A binder for CheW, a bacterial chemotaxis adaptor protein, faces a mixed surface. Across the strands and loops of this site, oily side chains lie beside acidic groups and polar backbone. Covering the oily parts is generally favorable, but any polar group stripped of its water needs a new partner.

The target sequence: MQTAQQQQQQHAGTEMVQLATFFLGDELFGVNTLHVQEILTYQEITSVPLAPDYVRGLINLRGQIVTVIDLRCRLGFEKLPDEKTSMNLIVNSDEGLMSLLVDNIGNVLDIPVDRLVPPPGTIRGVAVHYIQDVCQLEDELLIVLDLQSVLQLA

The starting design, a 94-residue minibinder: RRRKPFKISEYLSSLKELADRFEGASVSVIIDSFLALTIPYFERILTEEVGMTEEEVEEYFEEMKERLAEYFDNGEDPEELDPIFSPLARALNQ

All structures and outcomes here are computed predictions, untested by experiment. Each mutant is made from the running best, initially the starting design.

## Mutant 1: positions 18 and 25

The mutations are L to S at position 18 and A to Q at position 25. In binder helix 1, L18 rests against target T46 and L58, while loop residue A25 has no steady contact. Carrying both, the binder is predicted to bind less well than the running best.

S18 only grazes T46, whereas Q25 meets target I65 and hydrogen-bonds to the G63 backbone. The lost leucine packing probably outweighs these gains.

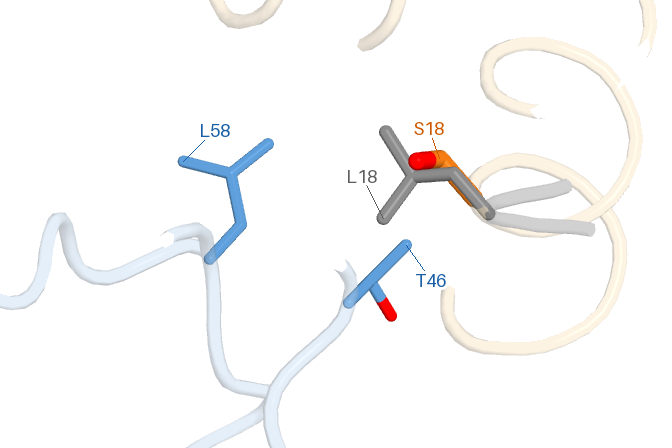
L to S at position 18, with the old side chain gray, the new one orange, and target T46 and L58 blue. In every panel, a dashed line is a polar contact in that particular model; the discussion ignores those that don't recur across predictions.

## Mutant 2: positions 17, 34 and 40

E to P at position 17, F to L at 34 and P to Y at 40 replace residues touching target T46, V48 and A154, respectively. Together they strongly disfavor predicted binding.

No reliable bound arrangement emerges, so contacts cannot explain the result. Proline, lacking a backbone NH, may disrupt helix 1.

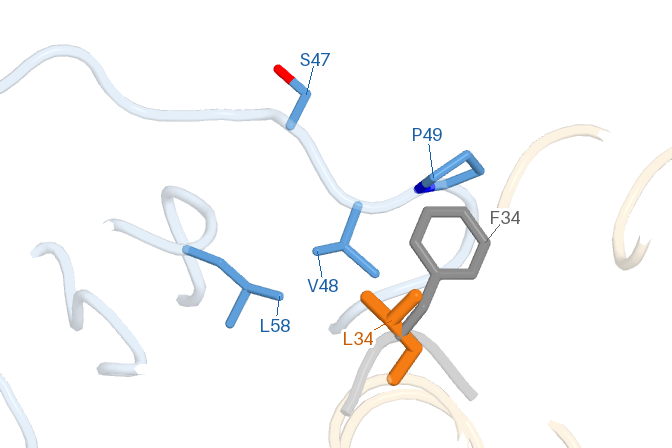
F to L at position 34, with target V48, P49 and L58.

## Mutant 3: positions 11, 18 and 29

Next come Y to R at position 11, L to N at 18 and V to L at 29. Y11 lies against target P49, L18 covers T46 and L58, and V29 brushes I65. Predicted binding falls far below the running best.

The binder cannot be placed with confidence. Polar replacements at two hydrophobic contacts are a plausible cause.

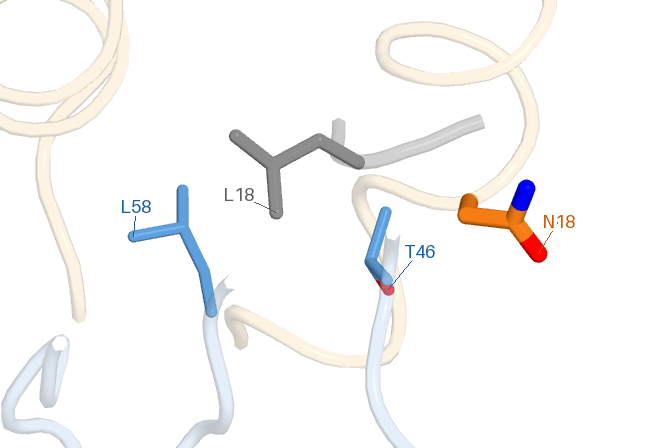
L to N at position 18, with target T46 and L58.

## Mutant 4: positions 18 and 33

L to S at position 18 joins S to A at 33, in helix 2. The leucine touches target T46 and L58, and S33 touches I65. Checked in silico, this looks like a downgrade.

Both new residues make only faint contact. Binder F22 and F34 pick up target L58, apparently without making up for the leucine.

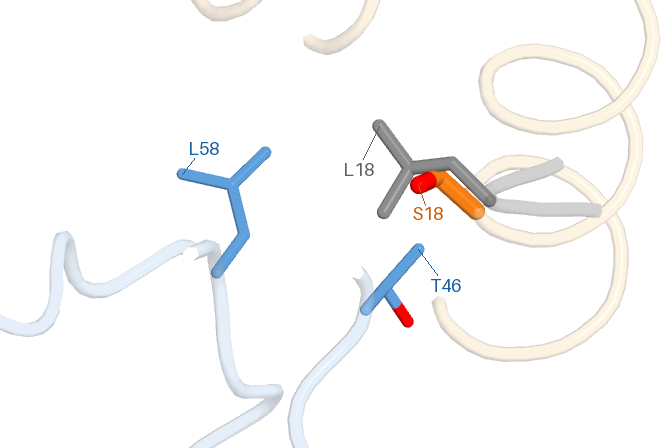
L to S at position 18, with target T46 and L58.

## Mutant 5: positions 22 and 34

F to I at position 22 alters a loop residue spanning target I59, N60 and I65, and F to Y at 34 alters a contact with V48. With these mutations, predicted binding is impaired.

Y34 keeps V48 and adds L58, but I22 misses I59, and binder E17 loses target T46. Isoleucine may lack the ring's reach.

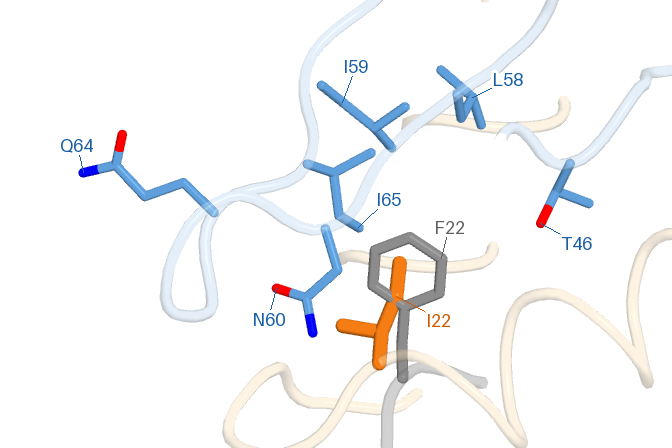
F to I at position 22, with target I59, N60 and I65.

## Mutant 6: positions 30 and 38

I to V at position 30 and T to Q at 38 both fall in helix 2, where I30 grazes target I65 and T38 meets L50 and A51. Applied to the running best, the pair is predicted to be binding-neutral.

V30 settles against I65. Q38 touches target V48 and L50 and hydrogen-bonds to the P49 backbone. Losing the A51 contact, and binder E17's contact with T46, may offset this.

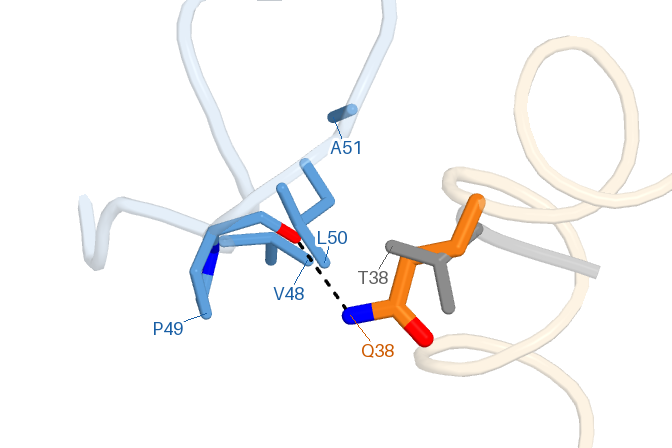
T to Q at position 38, with target V48 through A51.

## Mutant 7: positions 25, 38 and 42

This mutant combines A to Q at position 25, T to Q at 38 and F to I at 42. A25 has no steady partner, T38 touches target L50 and A51, and F42 touches L50. Predicted binding goes up, and all three are carried forward.

Q25 hydrogen-bonds to the target backbone at G63 and Q38 at P49, while I42 keeps L50. Glutamine may suit both spots because it can reach backbone while lying against oily neighbors. Neither glutamine brought a net gain in its earlier pairing, so credit stays with the combination.

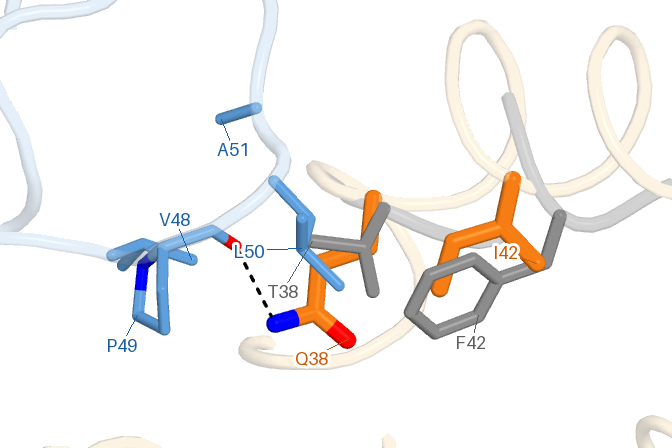
T to Q at position 38 and F to I at 42, with target V48 through A51.

## Mutant 8: positions 11, 22 and 38

The mutations are Y to I at position 11, F to D at 22 and Q to F at 38. Y11 and Q38 engage the target loop around P49, and F22 covers L58 through N60 and I65. In silico, this looks like a major downgrade.

No dependable complex is predicted. Likely liabilities are a charge on an oily patch and a phenylalanine unable to make glutamine's hydrogen bond.

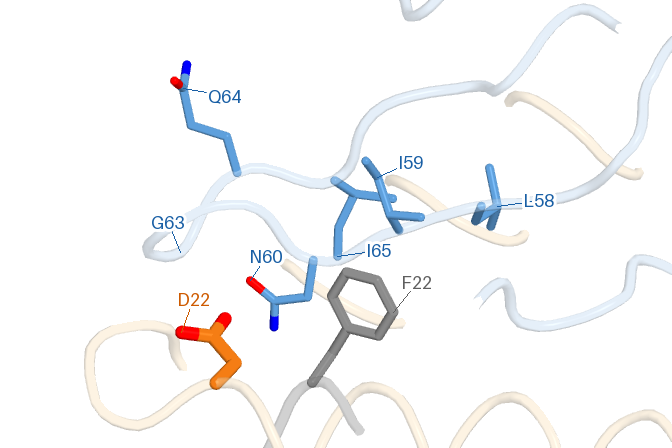
F to D at position 22, with target L58, I59, N60 and I65.

## Mutant 9: positions 17 and 36

E to N at position 17 changes a contact with target T46, and A to L at 36 enlarges a residue skimming L153. Carrying both, the binder is about unchanged in predicted binding.

N17 only brushes T46, and L36 gains no firmer hold on L153. Neither contact seems to contribute much.

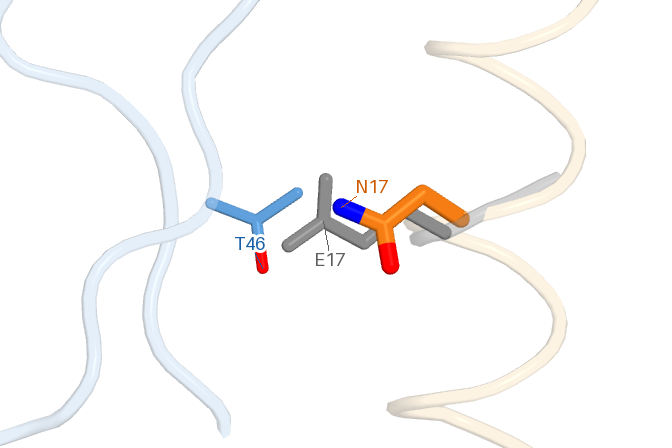
E to N at position 17, with target T46.

## Mutant 10: positions 36 and 72

A to K at position 36 comes with F to L at 72. A36 skims target L153, and F72, in helix 3, has no steady target contact. The pair favors predicted binding and becomes part of the running best.

K36 forms a salt bridge with target E95, while L72 gains no contact. Charge pairing is the likelier explanation, since leucine at 36 offered no evident benefit, though neither mutation is tested alone.

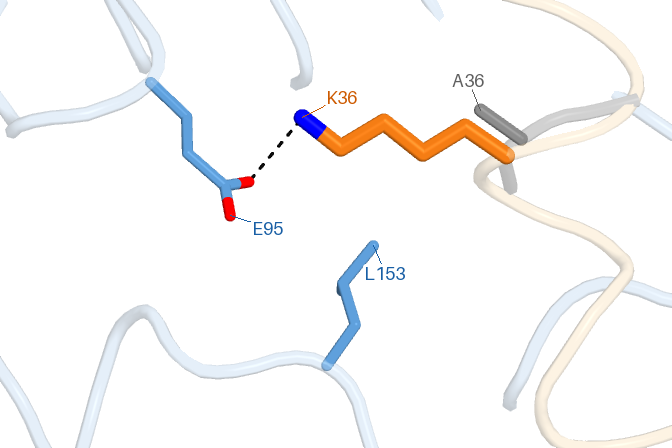
A to K at position 36, with target E95 and L153.

## Mutant 11: positions 18 and 29

L to S at position 18 and V to A at 29 shrink the leucine on target T46 and L58 and the valine grazing I65. Modelled binding is down against the running best.

A29 still grazes I65, but S18 loses L58, the more probable cause.

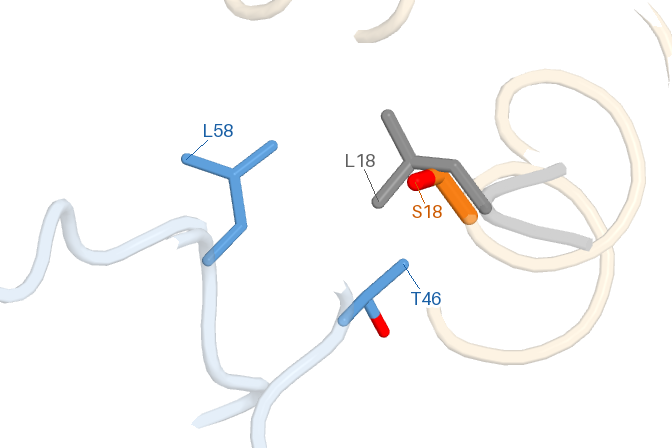
L to S at position 18, with target T46 and L58.

## Mutant 12: positions 30 and 38

I to T at position 30 accompanies Q to R at 38. I30 lightly touches target I65, and Q38 bonds to the P49 backbone between V48 and L50. Computationally, this looks like a steep downgrade.

There is no trustworthy placement to inspect. Arginine may fit this oily loop poorly, or threonine may weaken the binder's own packing.

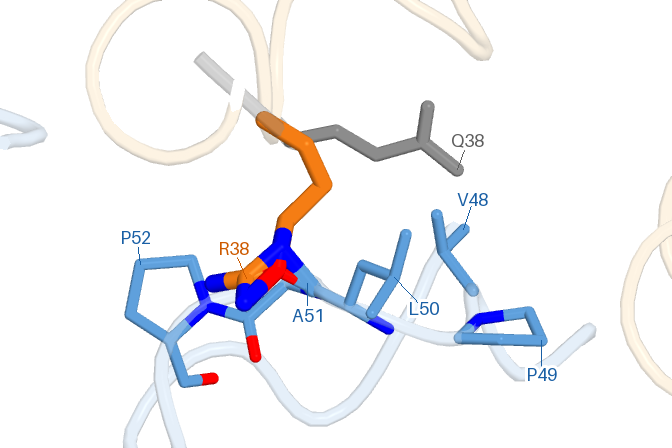
Q to R at position 38, with target V48 through P52.

## Mutant 13: positions 18, 29 and 30

Here the mutations are L to S at position 18, V to A at 29 and I to V at 30. L18 covers target T46 and L58, and the others brush I65. With all three, the binder is expected to bind less well.

A29 and V30 keep their light contacts, while S18 merely skims target T46 and S47. Lost leucine packing again seems responsible.

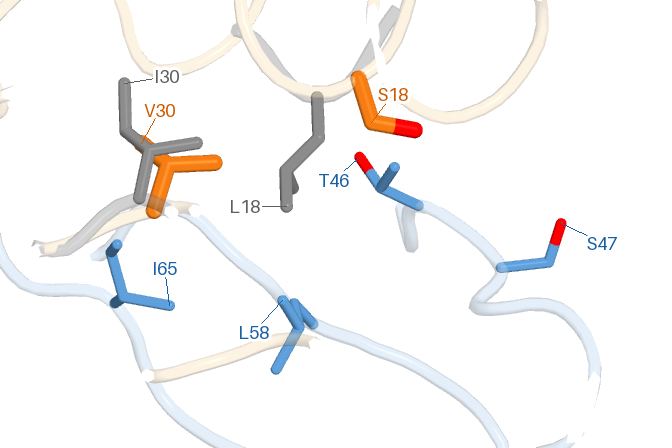
L to S at position 18 and I to V at 30, with target T46, L58 and I65.

## Mutant 14: positions 34 and 38

F to Y at position 34 is paired with Q to A at 38. F34 lies on target V48 and P49, and Q38 engages V48, L50 and the P49 backbone. Applied to the running best, they strongly disfavor computed binding.

Y34 retains both contacts, but A38 keeps only L50, and binder E17 now sits near the like-charged target E44. Losing glutamine probably matters, although tyrosine also appears in the weaker mutant 5.

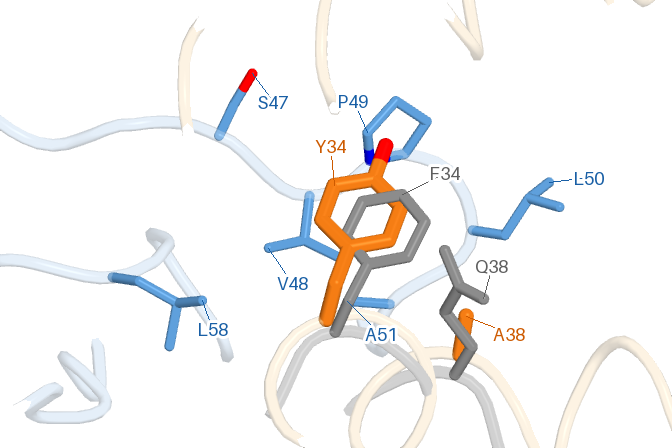
F to Y at position 34 and Q to A at 38, with target V48, P49 and L50.

## Mutant 15: positions 21 and 22

R to E at position 21 comes with F to K at 22. R21 makes a salt bridge with target E44 and hydrogen bonds with T46 and N60, while F22 covers L58 through N60 and I65. Predicted binding drops.

E21 retains only the backbone hydrogen bond to N60, which K22 scarcely reaches. Lost charge pairing and lost aromatic packing probably both contribute.

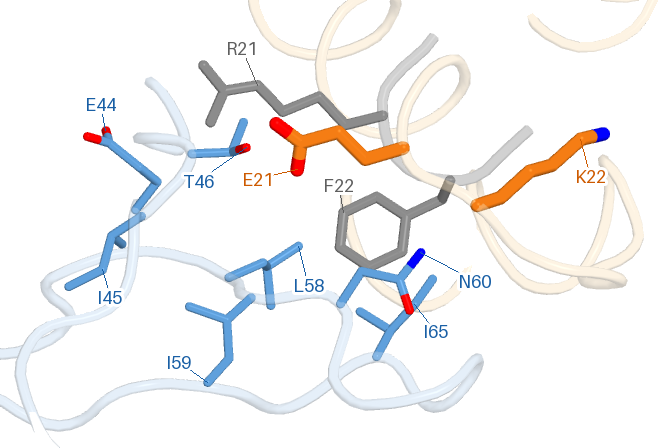
R to E at position 21 and F to K at 22, with target E44, T46, N60 and I65.

## Mutant 16: positions 18, 64 and 80

L to S at position 18 joins M to Y at 64 and E to V at 80. Only L18 has steady target contacts, with T46 and L58. Checked in silico, the trio looks like a step down.

S18 loses L58, and the others, in helices 3 and 4, gain no contacts. Serine is the likeliest cause, though indirect effects remain possible.

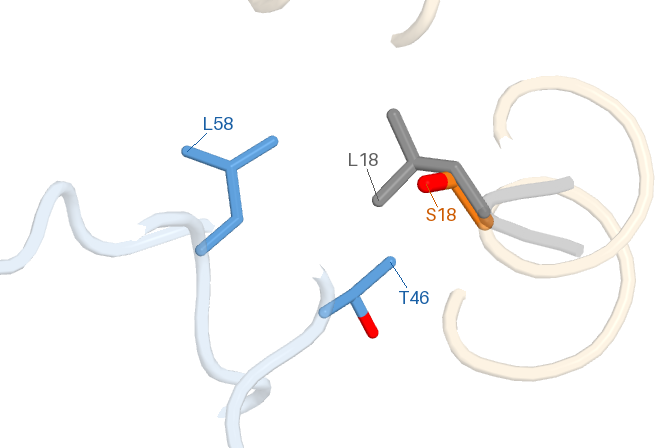
L to S at position 18, with target T46 and L58.

## Mutant 17: positions 38 and 40

Q to I at position 38 and P to R at 40 replace the glutamine bonded to target P49 and the proline against P52, L153 and A154. Carrying them, the binder is greatly impaired in predicted binding.

I38 touches target L50 and A51 without the hydrogen bond, and R40 keeps only A154. Either loss could matter.

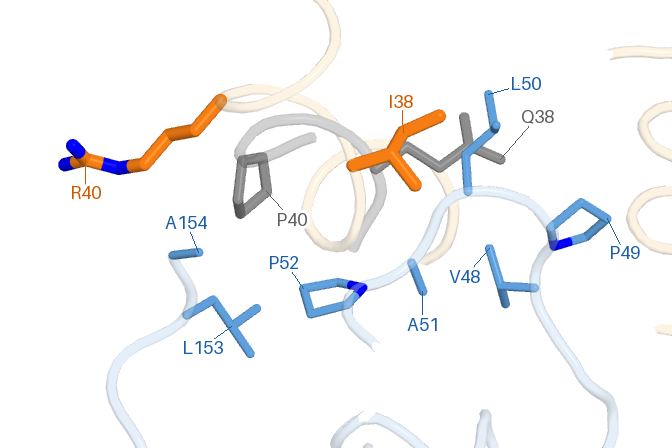
Q to I at position 38 and P to R at 40, with target P49, L50, P52 and A154.

## What CheW wants from a binder

The best design is mutant 10, with a confidently modelled interface and far better predicted binding than the start. Its new residues are Q25, K36, Q38, I42 and L72.

Its sequence: RRRKPFKISEYLSSLKELADRFEGQSVSVIIDSFLKLQIPYIERILTEEVGMTEEEVEEYFEEMKERLAEYLDNGEDPEELDPIFSPLARALNQ

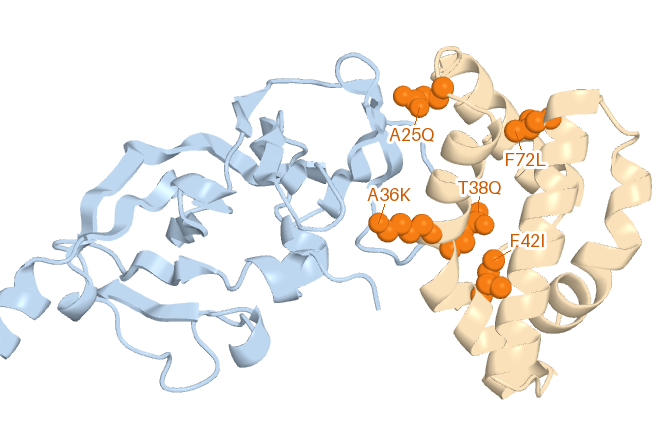
The final complex, with the target pale blue, the binder pale orange and the changed side chains as orange spheres.

The predictions favor a hydrophobic center: leucine at binder position 18 against target T46 and L58, and phenylalanine at 22 across the strands. Binder Y11, F34, L37 and I42 cover the target's V48 to L50 loop, with P40 beside P52, though their individual contributions are untested.

Around that center, they favor polar residues with specific partners: glutamines at 25 and 38 for the target backbone at G63 and P49, and positive charges at 21 and 36 for target E44 and E95.

They argue against small or polar residues at 18, charge at 22, an acid at 21 and replacing Q38 once it is in place. Because every mutant combines changes, these preferences remain inferences, firmest for the repeatedly tested leucine at 18.